Designing an antibody against phosphoribosyl-AMP cyclohydrolase

A histidine, whose ring can both pack and hydrogen-bond, sat among leucines and glutamates at the modelled antibody site on the target, phosphoribosyl-AMP cyclohydrolase. All structures and outcomes here are computed predictions, unverified by experiment.

Target sequence: MNIPGIAYNADGLVPCIVQDADTLEVLMMAWMSEESLALTLERGETVFWSRSRRELWHKGATSGNVQKLVELRYDCDADTLLALVHPAGPACHTGERTCFYRAFPR

Starting antibody Fv: VH: QVQLQESGPGLVKPSQTLSLTCSFSGFSSSSSIQGVGWIRQPSGKGLEWLAHIYYSGNTNYNPSLKSRLTISKDTSKNQVSLKITSVTAADTAVYFCAHASRSTVRIDYWGQGTLVTVSS VL: DIQMTQSTSSLSASVGDRVTITCRASQSIDFFLNWYQQKPGKAVKLLIYYVDNLESGVPSRFSGSGSGTDYTLTISSLQQEDFATYFCQQFGSGLKTFGQGTKLEIK

Modelled complex:
């Protein structure tokens, strides 16, 4: 499999937006390293790089709330990824379906 | 077919810099996540991962050794080099270069290894 | 750091035996575990990746299993060519670490 030339930032990371493949709802955003991107494509489930823990993070490995990859896209500058997924459960650790459930007041 | 060959000095004196070269061939067009790394094995002991360089140029180092390690590539020669500064007898080992086709953790092709002895 | 321990450094068995080699992690490592085979004078060979996936060209008598902290490599019917050292490798913490190896000797 040939992986596109992704423009990782100075820390070796690229942001990844995670979107429900059926509803098109944006579920979360996290960071991928070259290694976590390769694992995501090979495993077929999202694997991120945790900046705070400095380690690979297999989303949902403990909870069962994995995100089954449907398609991985990148933007025109190749500096942002879009992962279309079938989520097995809530994307957010709070139990919410998406991490974007709070809004600024009007 | 994929091939990797290590080249090194055989013998290095304490406090000097150890330089190793990996020559490789048989890989298709490189992608940003493919790359070459180094692993070593001291006599009678287990394997120790040292460093990896992606074809993108990004590097990853064993944090316990990072201050002494430099990995680099020469794409025109299909070569990857490792330098280890301030060597001691503890750096005596067989040094392997290895290719990771998918990620640095799925190491699918290894060289035969080259012995480096650190001795006065 | 995640430490990988292979409690048995050497194991003797006969051709045809079922052999199990174990590997224990100091903390949970999910699917981030591989197995390798090392024979004297030969290149190291990847056998099993991500706990239980057989690398292409590896005989089906090899299998892997485990979860959490405890992992095993099994050879269902030992063959003469399986005399080697076997080691596990984890990669779940950003530092790739290997077990110290289990040497499999033919009786």
């Amino acid at each position: 499999m040939n992986i596109p030339g992704i423009a990782y930032n100075a820390d070796g990371l690229v942001p990844c937006i995670v979107q429900d493949a059926d509803t098109l709802e944006v579920l979360m955003m996290a960071w991928m390293s070259e290694e976590s991107l390769a694992l995501t494509l090979e495993r077929g489930e999202t694997v991120f790089w945790s900046r705070s823990r400095r380690e690979l993070w297999h989303k949902g490995a403990t909870s069962g709330n994995v995100q089954k990859l449907v398609e991985l896209r990148y933007d025109c500058d190749a500096d942002t990824l879009l992962a279309l997924v079938h989520p097995a459960g809530p994307a957010c650790h709070t139990g919410e379906r998406t991490c974007f459930y709070r809004a600024f007041p009007r | 077919q994929v091939q990797l060959q290590e080249s090194g000095p055989g013998l290095v004196k304490p406090s000097q810099t150890l330089s190793l070269t990996c020559s490789f061939s048989g890989f298709s067009s490189s992608s940003s996540i493919q790359g070459v790394g180094w692993i070593r094995q001291p006599s009678g002991k287990g394997l120790e991962w040292l460093a990896h360089i992606y074809y993108s140029g990004n590097t990853n180092y064993n944090p316990s050794l990072k201050s002494r390690l430099t990995i680099s590539k020469d794409t025109s020669k299909n070569q990857v080099s490792l330098k280890i500064t301030s060597v001691t007898a503890a750096d005596t080992a067989v040094y392997f270069c290895a290719h990771a086709s998918r990620s640095t953790v799925r190491i699918d092709y290894w060289g035969q290894g080259t012995l480096v002895t650190v001795s006065s | 750091d995640i430490q990988m321990t292979q409690s048995t450094s050497s194991l003797s068995a006969s051709v045809g035996d079922r052999v199990t080699i174990t590997c224990r992690a100091s903390q949970s490592i999910d699917f981030f575990l591989n197995w390798y085979q090392q024979k004297p004078g030969k290149a190291v060979k990847l056998l099993i990746y991500y706990v239980d996936n057989l690398e292409s060209g590896v005989p089906s008598r090899f299998s892997g299993s485990g979860s959490g902290t405890d992992y095993t490599l099994t050879i269902s019917s030992l063959q003469q060519e399986d005399f080697a050292t076997y080691f596990c490798q984890q990669f779940g913490s950003g530092l790739k670490t290997f077990g110290q190896g289990t040497k499999l000797e033919i009786k």

The prefixes H: and L: mark the binder's heavy and light chains, each numbered sequentially. Target residues have no prefix.

The first variant combined H:S29E, H:S32V and L:F31N. H:S29 had grazed N2, H:S32 had hydrogen-bonded to the P4 backbone, and L:F31 had rested against R43 and H58. Together the changes appeared highly detrimental to predicted binding. No reliable pose emerged, perhaps because a hydroxyl and an aromatic ring were both gone.

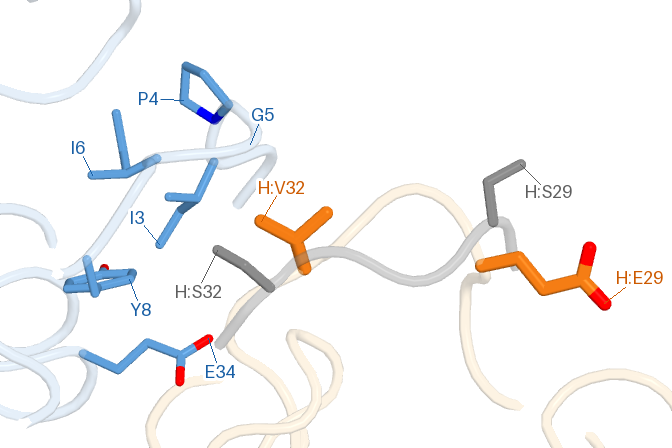
H:S32V and H:S29E near I3, P4 and E34, with old side chains gray, new ones orange and target residues blue. The close-ups each come from a single predicted structure, whose polar contacts are dashed; some don't hold up in repeat predictions, and the text doesn't count them.

Next came H:N58D, H:S103T and the framework change L:Y49G. H:N58 had hydrogen-bonded to E34, while H:S103 had brushed A38 and L39, and L:Y49 had brushed E42. For modelled binding, the set was harmful. The pose was uncertain, though aspartate beside E34 could have been repelled.

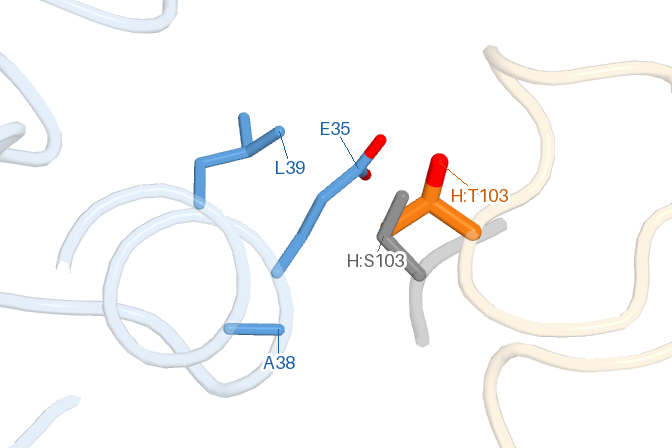
H:S103T beside E35, A38 and L39.

H:Y54L, L:F31G and L:G92V replaced a tyrosine against E34, the phenylalanine against R43 and H58, and a glycine skimming E55 and L56. The variant was predicted to leave the binder less able to bind. It could not be placed with confidence, possibly for want of the two rings.

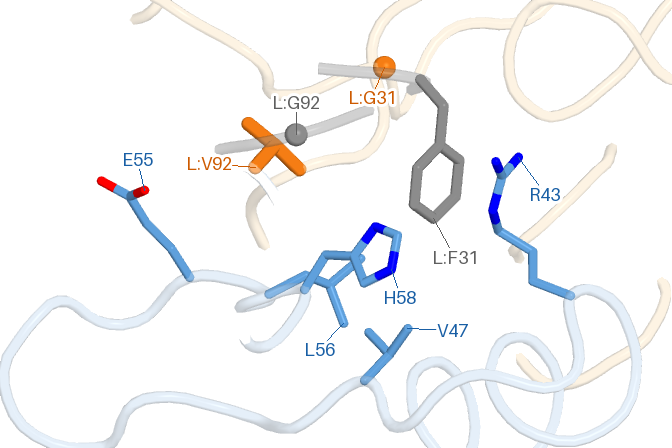
L:G92V and L:F31G near R43, E55, L56 and H58.

H:R102E reversed a charge at the fringe of E42, and L:F32N replaced a ring lying on L39 and L56. Computed binding trailed far behind that of the starting design. No dependable pose resulted; charge repulsion and lost hydrophobic packing were both plausible causes.

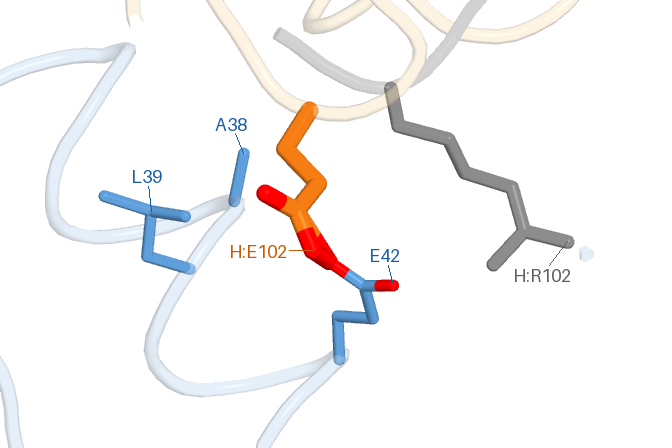
H:R102E beside A38, L39 and E42.

H:Y54K, H:R102S and H:V105L altered residues that had packed against E34, grazed E42 and packed against E35, respectively. This form was predicted to grip the target more tightly and became the best design so far. H:K54, in CDR-H2, formed salt bridges with E34 and E35. In CDR-H3, H:L105 reached L39 as well as E35, while H:S102 only grazed E42.

The pose also shifted. H:S32 let go of P4, and H:I33 of I3 and A38, while L:Q27 gained a hydrogen bond to E55, and L:D30 engaged the H58 backbone and A61. Matching charges and a longer hydrophobic side chain probably helped, although no single change could be credited.

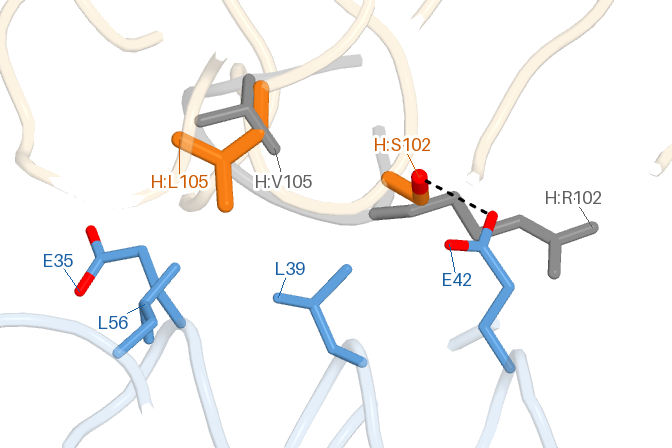
H:V105L and H:R102S near E35, L39 and E42.

On that background, L:F32M replaced a CDR-L1 ring now lying against V47, L56, W57 and H58. It appeared inconsequential for predicted binding and was not kept. Methionine retained L56 and H58, suggesting that a flexible hydrophobic chain could stand in for the ring.

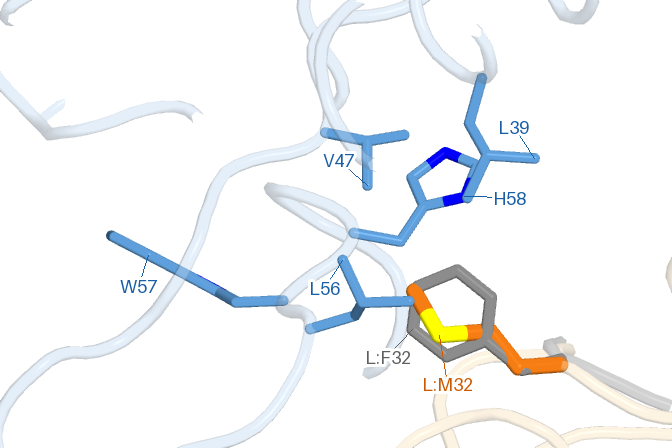
L:F32M among V47, L56, W57 and H58.

H:S30T, H:K54R and H:L105N changed a serine with no steady partner, the lysine bridging E34 and E35, and the leucine against E35 and L39. For binding in the model, the combination was harmful. Arginine bridged only E35, and asparagine hydrogen-bonded to E35 but lost L39. The new polar bond apparently did not repay those losses.

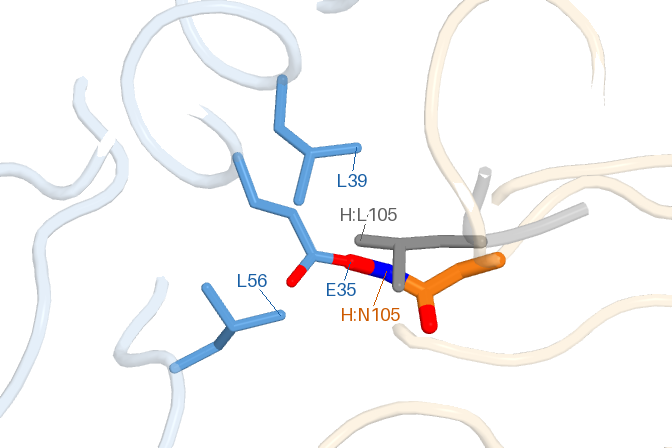
H:L105N beside E35, L39 and L56.

L:G92Q added a side chain in CDR-L3, where glycine had made a backbone-to-backbone hydrogen bond with L56. The variant was expected to leave the binder better able to bind, and it was carried forward. Glutamine kept that bond, added another to the L56 backbone and packed against E55 and L56, probably securing the hold on this strand.

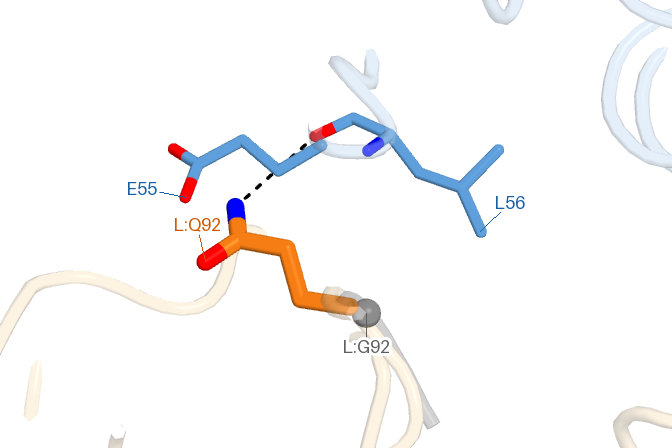
L:G92Q beside E55 and L56.

H:K54Y and L:F32R replaced the lysine, then paired with E35, and the ring against V47, L56, W57 and H58. Predicted binding fell far below that of the best design so far. No convincing pose was found. Losing a salt bridge or pushing a charge into a largely hydrophobic patch could each have contributed.

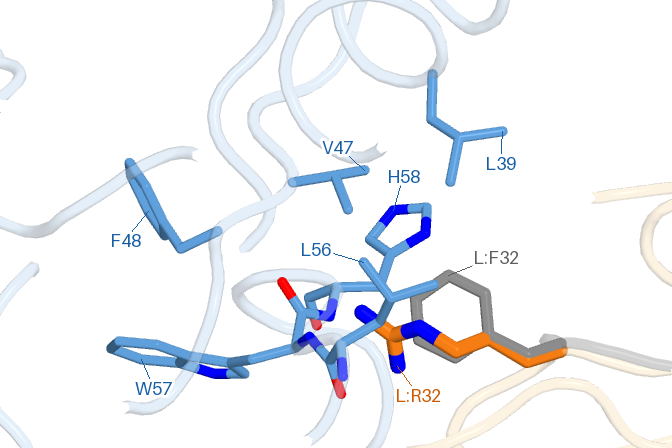
L:F32R laid onto the earlier design's pose, near V47, L56, W57 and H58.

L:S28D changed a CDR-L1 serine that scarcely reached T62. This form was modelled as gripping far less tightly. Aspartate still grazed T62, but L:D30 lost its packing with H58 and A61, and L:F31 lost H58. A second negative charge near L:D30 may have disturbed the loop.

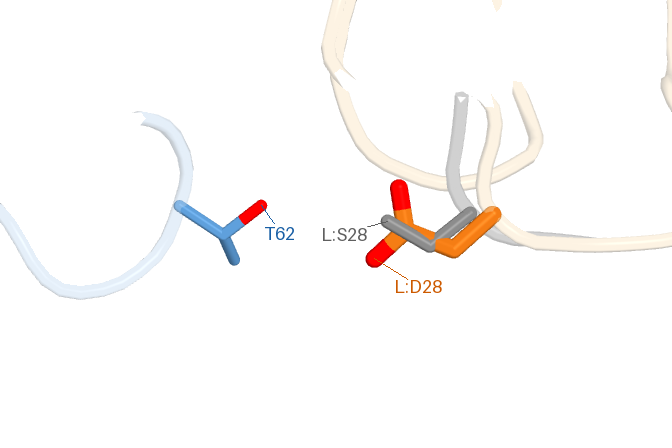
L:S28D beside T62.

L:F32S put a small polar residue in place of the ring contacting V47, L56, W57 and H58. It appeared severely detrimental to computed binding. The pose became unreliable, presumably because serine could not cover the patch as phenylalanine or methionine had.

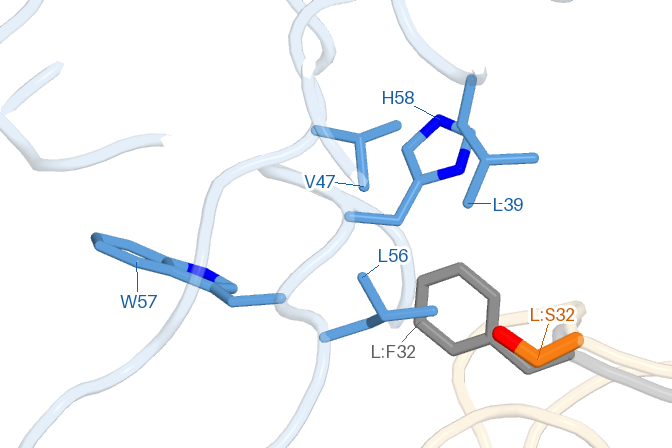
L:F32S among V47, L56, W57 and H58.

Another variant paired L:F32S, removing the same ring, with L:D30S, whose aspartate had bonded to the H58 backbone and packed against H58 and A61. For predicted binding, the pair was very harmful, and no trustworthy pose remained. Since L:F32S alone had been so costly, the effect of L:D30S could not be separated.

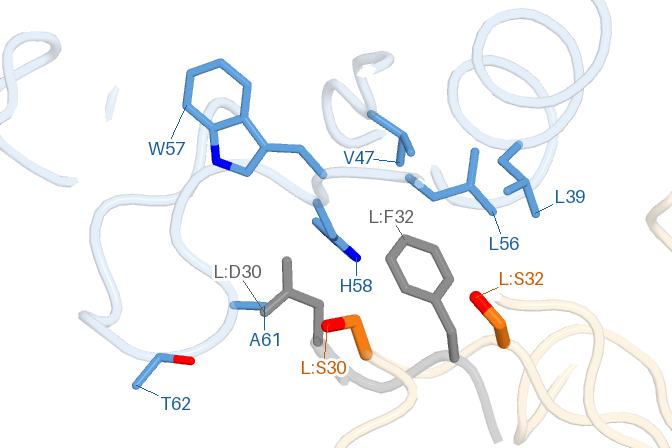
L:F32S and L:D30S near L56, W57, H58 and A61.

L:Q92V replaced the glutamine that lay against E55 and L56 and bonded to the L56 backbone. The variant was predicted to leave the binder less able to bind. Valine kept E55 and the bond between backbones, but lost the additional hydrogen bond and the L56 packing, suggesting that glutamine's reach and amide mattered.

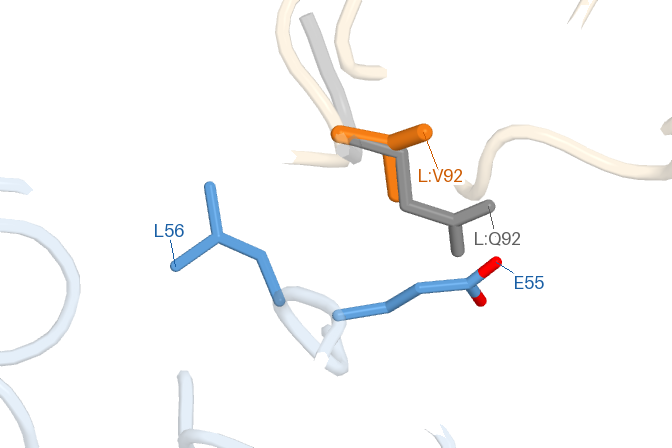
L:Q92V beside E55 and L56.

L:D30W, L:F32H and L:Q92R changed three residues that together had contacted V47, A61 and the stretch from E55 to H58. Modelled binding lagged far behind that of the best design so far. Without a credible pose, disrupted packing along that strand was only a possible explanation.

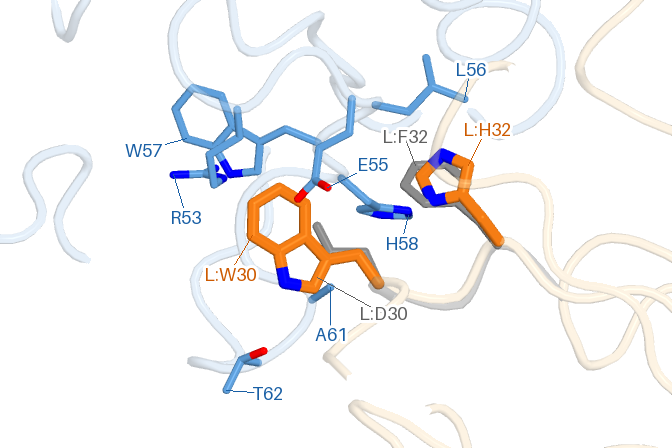
L:F32H and L:D30W laid onto the earlier design's pose, near L56, W57, H58 and A61.

L:V51W enlarged a CDR-L2 residue in light contact with R43. This form was predicted to hold the target much less tightly. Tryptophan packed against R43, and H:S103 gained E35, but L:D30 lost its backbone bond and packing with H58, and L:F31 also lost H58. The added bulk may have levered CDR-L1 away from the histidine.

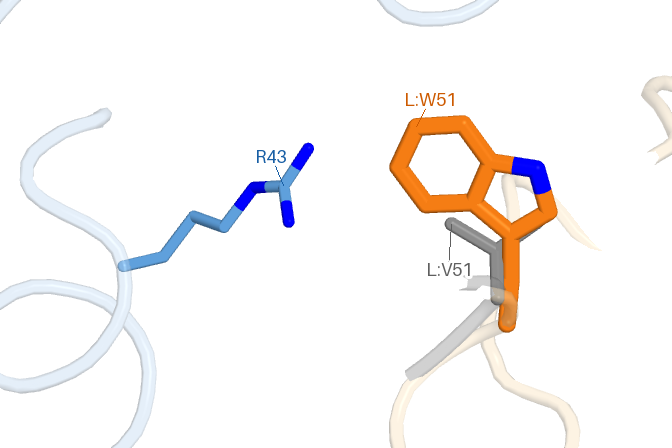
L:V51W beside R43.

H:T104S trimmed a CDR-H3 residue at the edge of E35. It appeared inconsequential for modelled binding and was set aside. Serine still brushed E35, and H:S103 gained packing there, so the missing methyl group probably contributed little.

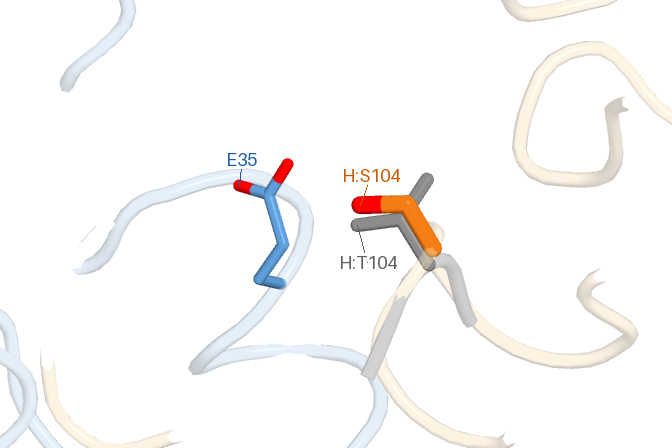
H:T104S beside E35.

L:F31S removed a ring resting on H58 and A61. For computed binding, it was very harmful. Serine made no lasting contact, which suggested a need for a large packing surface, consistent with the earlier variants carrying asparagine or glycine here.

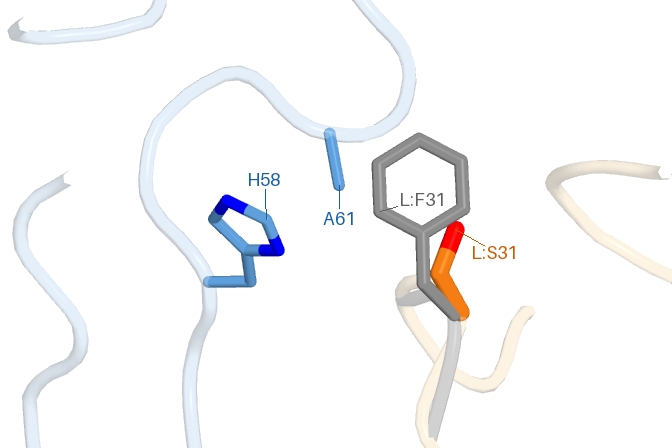
L:F31S beside H58 and A61.

H:I33G removed a CDR-H1 side chain against E34, and L:F32M again replaced the ring against V47, L56, W57 and H58. The variant was expected to leave the binder better able to bind, and both changes were kept. Glycine only grazed E34, while methionine lay against L56, W57 and H58. H:S102 gained a hydrogen bond to E42 and H:S103 packed against E35, whereas H:S32 lost a hydrogen bond to E34 and H:R106 its salt bridge with E42. Because L:F32M alone had been neutral on an earlier background, glycine may have let the heavy-chain loops resettle, but its effect was never isolated.

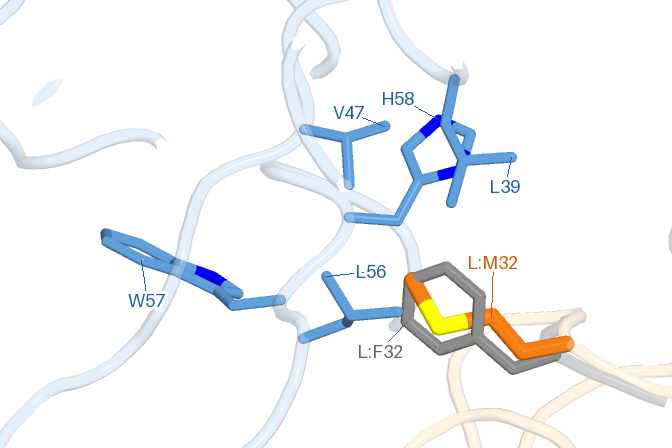
L:F32M near L39, V47, L56, W57 and H58.

That variant was the best overall, with predicted binding far above the start. It carried H:I33G, H:Y54K, H:R102S, H:V105L, L:F32M and L:G92Q.

Final sequence: VH: QVQLQESGPGLVKPSQTLSLTCSFSGFSSSSSGQGVGWIRQPSGKGLEWLAHIKYSGNTNYNPSLKSRLTISKDTSKNQVSLKITSVTAADTAVYFCAHASSSTLRIDYWGQGTLVTVSS VL: DIQMTQSTSSLSASVGDRVTITCRASQSIDFMLNWYQQKPGKAVKLLIYYVDNLESGVPSRFSGSGSGTDYTLTISSLQQEDFATYFCQQFQSGLKTFGQGTKLEIK

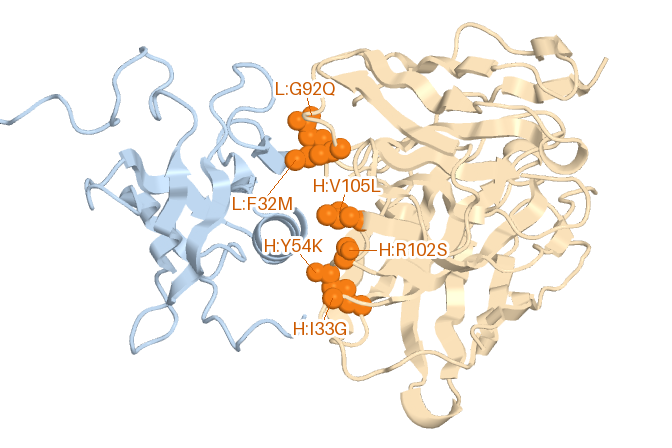
The final complex, with the target pale blue, the binder pale orange and side chains that differ from the start as orange spheres.

The predictions favored a light chain fitted closely to the target strand from E55 to H58. That meant an aromatic ring at L:31 against H58 and A61, phenylalanine or methionine at L:32, and glutamine at L:92 bonding to the L56 backbone. In the final model, L:D30 and L:Y50 also held H58, L:Q27 bonded to E55, L:D52 paired with R43, and L:F91 covered L39. On the target's helical side, the favored combination offered lysine at H:54 for E34 and E35, leucine at H:105 for L39, and serine at H:102 for E42.

The predictions disfavored small polar residues at L:31 or L:32, valine at L:92, and peripheral changes that loosened contact with H58, such as an acid at L:28 or a bulky ring at L:51.